# Substitutions in a minibinder against a DUF4351 domain-containing protein

The target was a DUF4351 domain-containing protein from *Nocardia asteroides*.

Target sequence: MSEPEALVTTADRLRAEGELRGRAEGEARGEVRGVVKTLLNQLRLKFGVVPEDVVETVRVADPDDLNRWAGQILTADTIEETLR

Starting binder sequence: MIEEIIELLEEVLEKEIINGKEIAKELEELAKTSSPKVQKIIGNFALYLDSLGEEVPFPDEDSGPRFFTRITLKVIKKVEEEEENQ

Computed backbone of the complex, before any changes:
Amino acid sequence: MSEPEALVTTADRLRAEGELRGRAEGEARGEVRGVVKTLLNQLRLKFGVVPEDVVETVRVADPDDLNRWAGQILTADTIEETLR
Amino acid sequence: MIEEIIELLEEVLEKEIINGKEIAKELEELAKTSSPKVQKIIGNFALYLDSLGEEVPFPDEDSGPRFFTRITLKVIKKVEEEEENQ
Repeated sequence: MSEPEALVTTADRLRAEGELRGRAEGEARGEVRGVVKTLLNQLRLKFGVVPEDVVETVRVADPDDLNRWAGQILTADTIEETLR
Repeated sequence: MIEEIIELLEEVLEKEIINGKEIAKELEELAKTSSPKVQKIIGNFALYLDSLGEEVPFPDEDSGPRFFTRITLKVIKKVEEEEENQ
């Protein structure tokens, strides 16, 4: 019994896997920067002045915090509450 | 109605270009018949959409608008579940 797709070489698979991983990593970094920009913009829209320490906190935050804060800004009444 | 808000957000997520000001107005109109919590969430999201303008690219690699729309949909669906359990 033969498998038609078994004709794909090992080199083809390694190249495809490398290209997919590289693109995924680039897209993840781009999405994080877009999320930071979005969150800072929303903070400025809702609260006006955003202190520089808050800007830095958002810029260095990991993705899980950014996701949580993006949801919290929809209901929070202060910057402190948003970032809790 | 919250179901119509969810349908609109899901429709927005399928587009490549949106009119942020028009979508914001539609969302606020739909939210008028929803709970105060839904009105607050949608009002804050609509504020963001309105700020983006009338021609907003939606599928780019730095898709902050798409990200925030997905988060808003997730939050609204969670509120829908909470309200059904009360």

All structures and binding effects described here were predicted computationally, not measured.

## K40I

Binder K40, in helix 3, lay against target T75, hydrogen-bonded to its backbone and formed a salt bridge with target D77. Predicted binding fell sharply after K40I. The variant could not be placed reliably, probably because isoleucine supplies neither the charge nor the side-chain hydrogen bond.

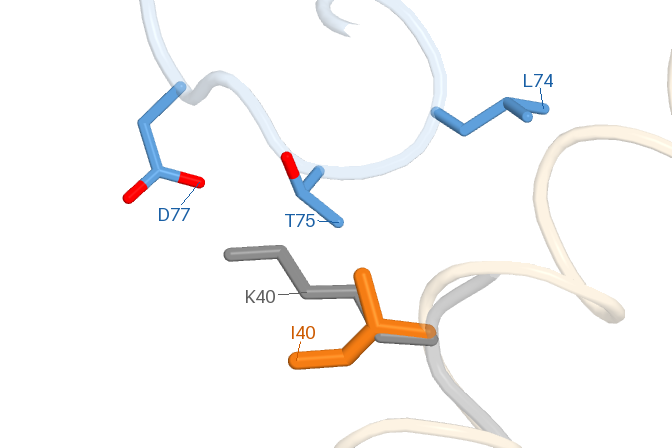
K40I overlaid on the parent pose near target L74, T75 and D77, with the old side chain gray, the new one orange and target residues blue. Here and below, any dashes link polar atoms that lie close in one sampled model; the discussion ignores those that don't recur across predictions.

## S51P

Binder S51, in helix 3, rested against target L45. With S51P, the modelled association weakened. Proline made no lasting target contact and, lacking an amide hydrogen, may have disturbed the helix.

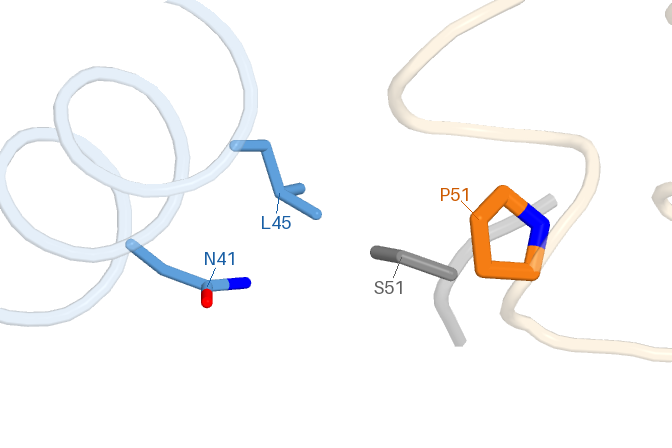
S51P near target N41 and L45.

## F68R

Binder F68, in helix 4, contacted target T38, Q42, I73 and L74. The F68R variant lost heavily to the parent sequence on predicted affinity. No dependable binding mode emerged, suggesting that this partly hydrophobic patch accommodated a charge poorly.

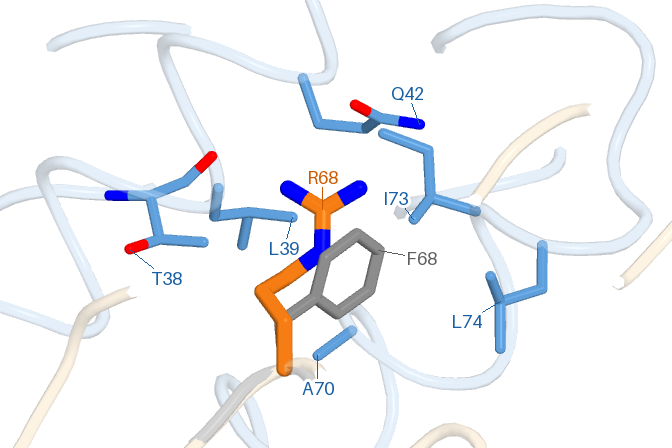
F68R overlaid on the parent pose near target T38, Q42, I73 and L74.

## F67D

Binder F67, also in helix 4, covered target V35, N67 and A70. F67D was computed to be strongly unfavorable. Aspartate only grazed target V35, and binder N44 lost its backbone hydrogen bond to target Q42. A short, charged group was probably a poor cover for this surface.

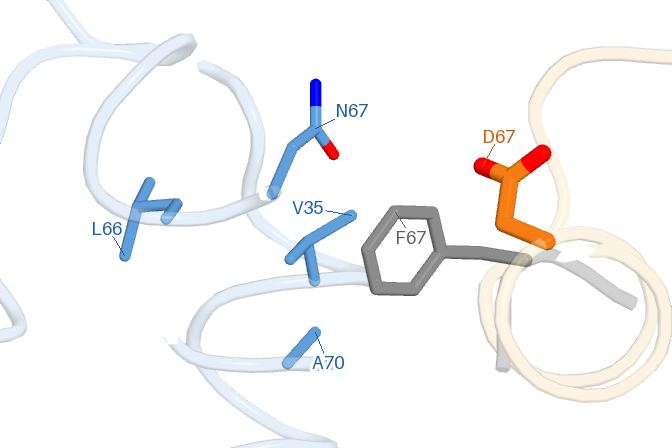
F67D near target V35, N67 and A70.

## F67N

F67N replaced the same ring, which spanned target V35 to A70, with a neutral amide. Predicted binding was again greatly reduced. Asparagine merely brushed target V35 and N67, and the same backbone bond disappeared. The shared defect thus appeared to be lost hydrophobic bulk rather than charge alone.

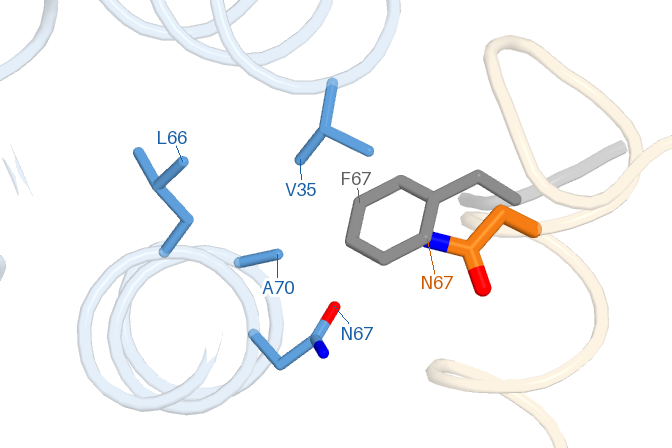
F67N near target V35, N67 and A70.

## Y48L

Binder Y48, in helix 3, leaned on target T38. With Y48L, the modelled association strengthened, and this variant became the parent sequence. Leucine reached both T38 and Q42 of the target, while binder L47 gained target K46. Binder F68 exchanged target Q42, I73 and L74 for L39, so the smaller side chain may have let the helices settle differently.

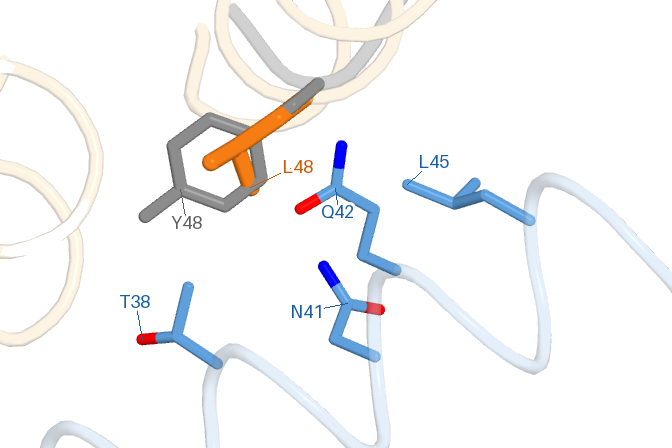
Y48L near target T38 and Q42.

## D62E and G64T

Binder loop residue D62 skirted target G30, E31 and G34, while binder G64, in helix 4, lay at the edge of target G34, V35 and T38. The variant with D62E and G64T trailed its parent on predicted affinity. Threonine fitted more closely against those three residues, but glutamate approached the like-charged target E31, and the backbone bond from binder N44 to target Q42 was lost. Repulsion or crowding could have been responsible.

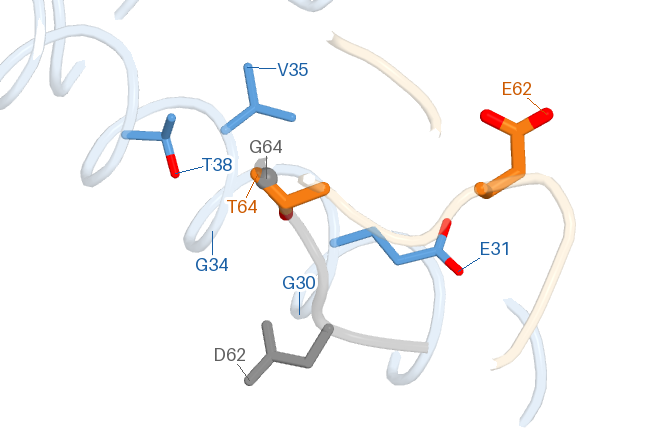
G64T and D62E near target E31, G34, V35 and T38.

## N44S

Binder N44, in helix 3, touched target K46 and L74 and made backbone-mediated hydrogen bonds with target Q42 and L74. N44S was computed to be favorable and was carried forward alongside Y48L. Serine kept these interactions and added a hydrogen bond to target K46, which plausibly explained the gain.

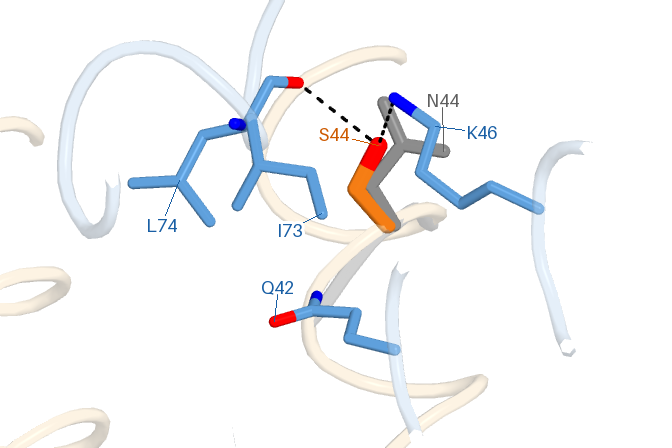
N44S near target Q42, K46 and L74, with the old binder overlaid on the new pose.

## F45Y and L48T

In binder helix 3, F45 lightly touched target Q42 and L74, and L48 met target T38 and Q42. Predicted binding dropped steeply after F45Y and L48T. Tyrosine only skimmed target L74, while threonine hydrogen-bonded to target Q42 but left T38. Binder S44 and L47 also lost their packing against target K46. The new bond apparently did not compensate, although the substitutions' effects could not be separated.

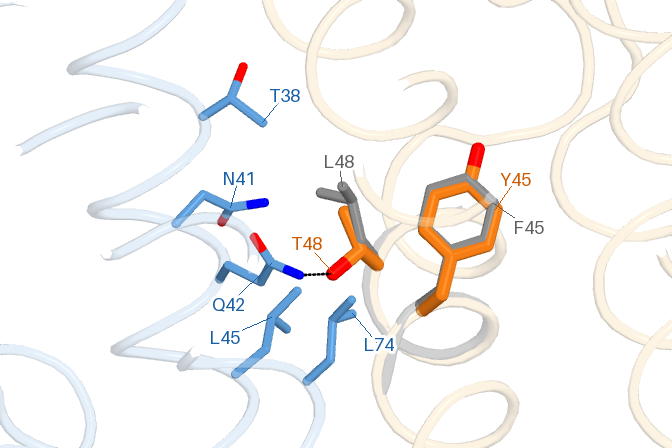
L48T and F45Y near target T38, Q42 and L74.

## T72Y

Binder T72, in helix 4, made marginal contact with target L74. With T72Y, the modelled association weakened greatly. Tyrosine sat more firmly against that leucine, but binder L47 lost target L45 and binder L48 lost target Q42. The bulky ring may have pushed helix 3 out of position.

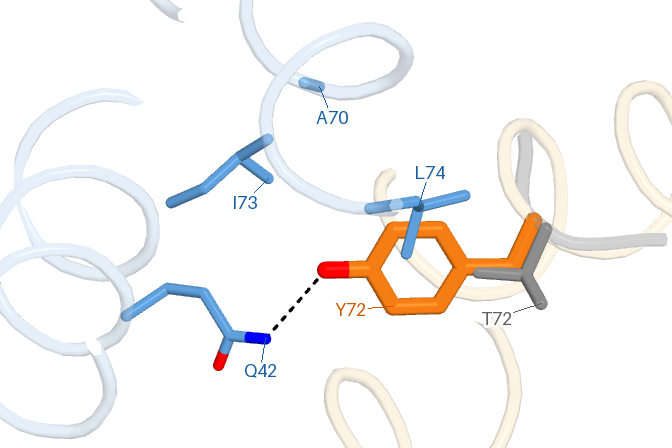
T72Y near target Q42 and L74.

## L47K

Binder L47, in helix 3, bridged target L45 and K46. The L47K variant fell behind its parent on predicted affinity. Lysine retained only target L45, perhaps because its positive charge kept it away from target K46.

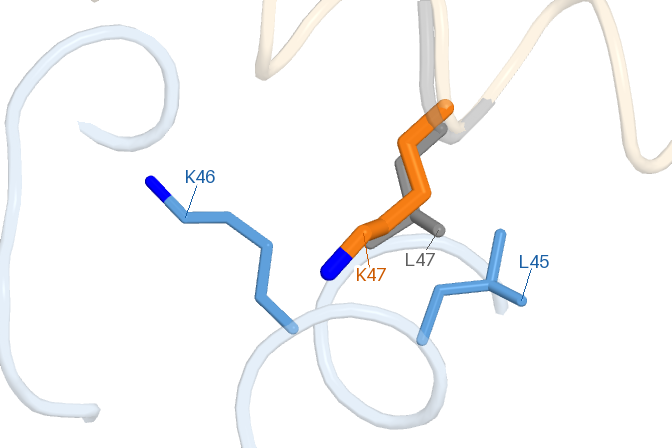
L47K near target L45 and K46.

## L47M

L47M placed methionine in the same position against target L45 and K46. It had little computed effect, and leucine was retained. Both contacts survived, suggesting that a flexible, nonpolar chain could do the same work.

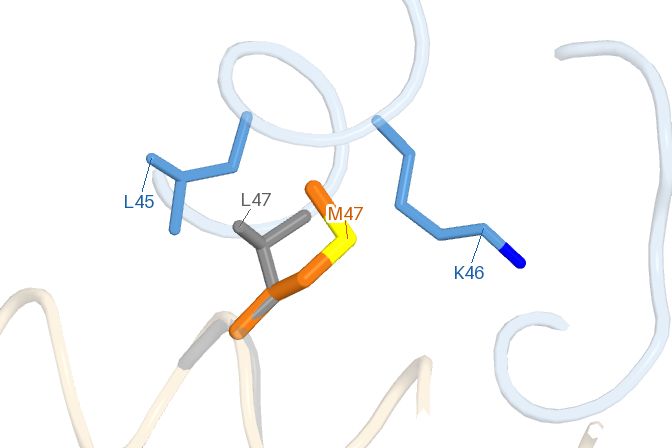
L47M near target L45 and K46.

## L47F and R70Q

L47F altered the contact with target L45 and K46, while R70Q, in binder helix 4, removed an arginine that grazed target E31. Predicted binding declined. Phenylalanine kept only target L45, and glutamine made a faint contact with target T10. A rigid ring may have fitted poorly, but losing a positive charge near target E31 could also have mattered.

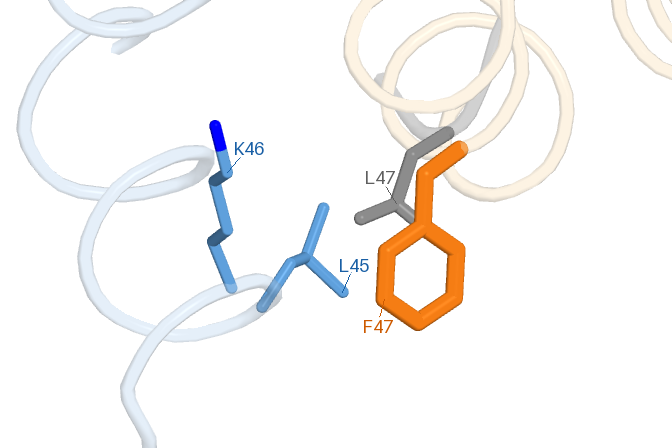
L47F near target L45 and K46.

## F67W and E80K

In binder helix 4, F67 now lay against target V35 and N67, whereas E80 had no persistent target contact. With F67W and E80K, the modelled association strengthened, and both entered the parent sequence. Tryptophan covered target V35, T38 and A70 and hydrogen-bonded to target N67. Binder F68 traded target V35 and L39 for I73 and L74, and binder I71 gained target N67, though binder L48 lost target Q42. Binder K80 stayed clear of the target. The indole's larger surface and NH donor offered a plausible explanation, but neither substitution was tested alone.

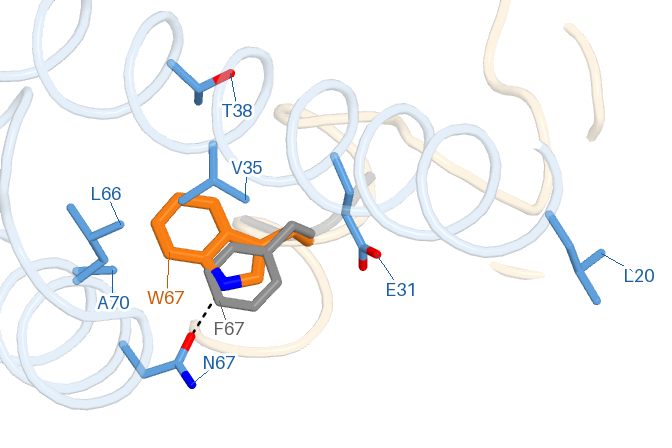
F67W near target V35, T38, N67 and A70.

## S44D

Binder S44 hydrogen-bonded with target Q42, K46 and L74. The S44D variant lost to its parent on predicted affinity. Aspartate formed a salt bridge with target K46 but gave up the bond to the target L74 backbone, probably because it lacks the side-chain donor of serine and asparagine. Binder K40 also lost its bond to target T75 and approached the like-charged target K46.

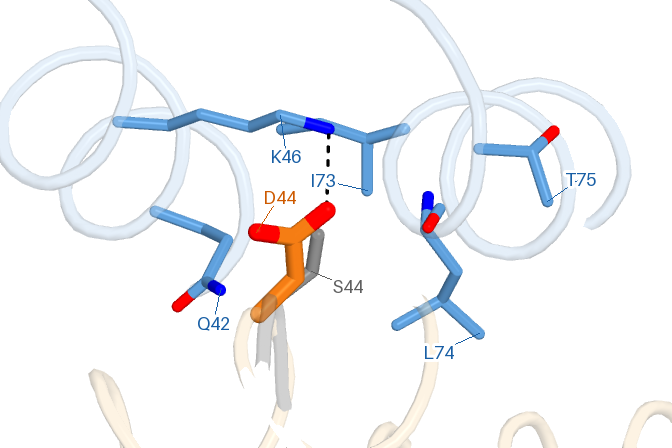
S44D near target Q42, K46, L74 and T75.

## F45E and G64S

Binder F45 brushed target Q42 and L74, and binder G64 bordered target G34, V35 and T38. Together, F45E and G64S were computed to be unfavorable. Serine contacted target G34 and hydrogen-bonded to its backbone, but glutamate made no sustained contact, and binder L48 lost target T38. Either removing the ring or filling the space beside glycine may have disturbed the fit.

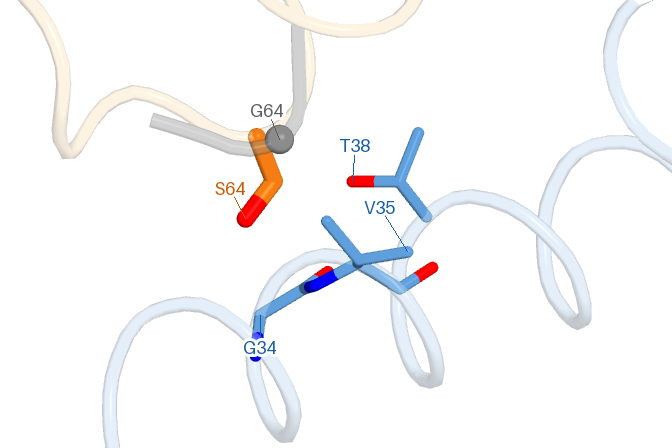
G64S near target G34, V35 and T38.

## I41Y

Binder I41, in helix 3, nestled against target L74 and T75. Predicted binding was much poorer after I41Y. The complex could not be modelled with confidence, possibly because tyrosine was too large for the site.

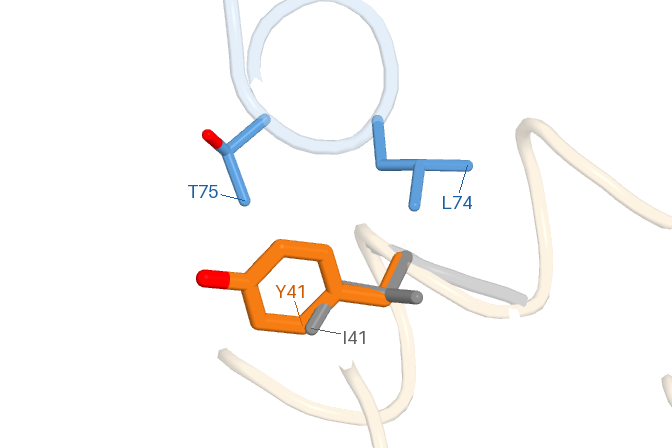
I41Y overlaid on the parent pose near target L74 and T75.

## D62N

In the current parent sequence, binder D62 hydrogen-bonded to the backbone of target E31. With D62N, the modelled association was essentially unchanged, and aspartate was kept. Asparagine only skimmed target G30 and G34, suggesting that the bond contributed little or that removing a charge near target E31 offset its loss.

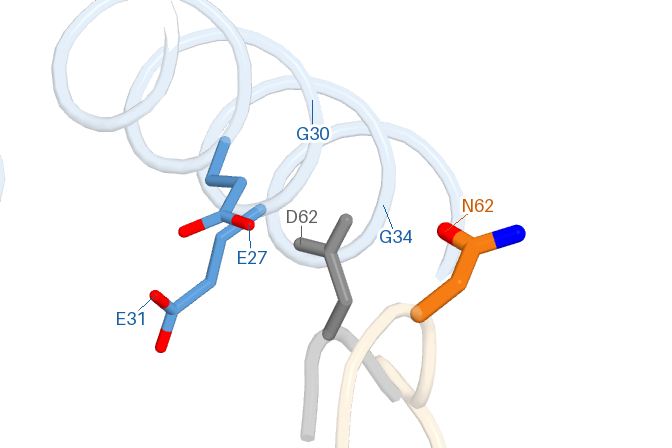
D62N near target G30, E31 and G34.

## K40W and I71H

Binder K40 engaged target T75 and D77, while binder I71, in helix 4, contacted target N67 and A70. The variant with K40W and I71H fell far behind its parent on predicted affinity. Its placement on the target was uncertain. Losing the lysine may have sufficed, as with K40I, so the effect of histidine remained unknown.

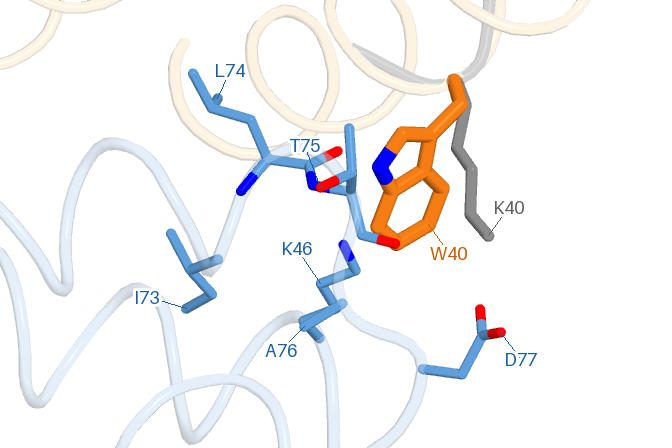
K40W overlaid on the parent pose near target K46, T75 and D77.

## The resulting design and the target's preferences

The best design carried N44S, Y48L, F67W and E80K. Its interface was modelled with confidence, and it was predicted to bind far better than the starting sequence.

Final binder sequence: MIEEIIELLEEVLEKEIINGKEIAKELEELAKTSSPKVQKIIGSFALLLDSLGEEVPFPDEDSGPRWFTRITLKVIKKVKEEEENQ

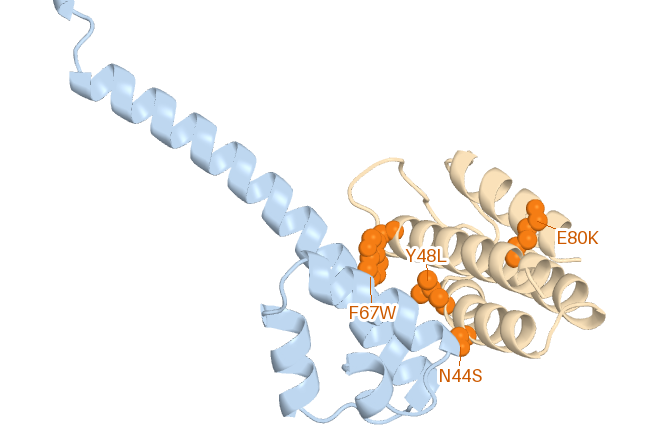
The final complex, with the target pale blue, the binder pale orange and the side chains that differ from the start as orange spheres.

The predictions favored an interface carried by binder helices 3 and 4. In helix 3, they favored lysine at position 40 for target T75 and D77, compact isoleucine at 41 against target L74 and T75, and a small hydrogen-bond donor, serine, at 44 between target K46 and L74. Leucine or methionine suited position 47 against target L45 and K46, leucine suited 48 against target T38, and serine was preferred to proline at 51.

In helix 4, the predictions favored a large aromatic at position 67 over target V35, N67 and A70, with tryptophan in the best design, and phenylalanine at 68 reaching from target T38 to L74. Binder I71, T72 and V75 completed the contact with target A70 and L74, and loop position 62 accepted aspartate or asparagine.

The predictions argued against removing binder K40, placing small polar residues at 67, introducing aspartate at 44, lysine at 47 or arginine at 68, and putting bulky tyrosine at 41 or 72. Changes to binder F45 and G64 were unfavorable only in combination, leaving their individual roles open. A new hydrogen bond or salt bridge generally did not improve predicted binding when neighboring contacts were lost with it.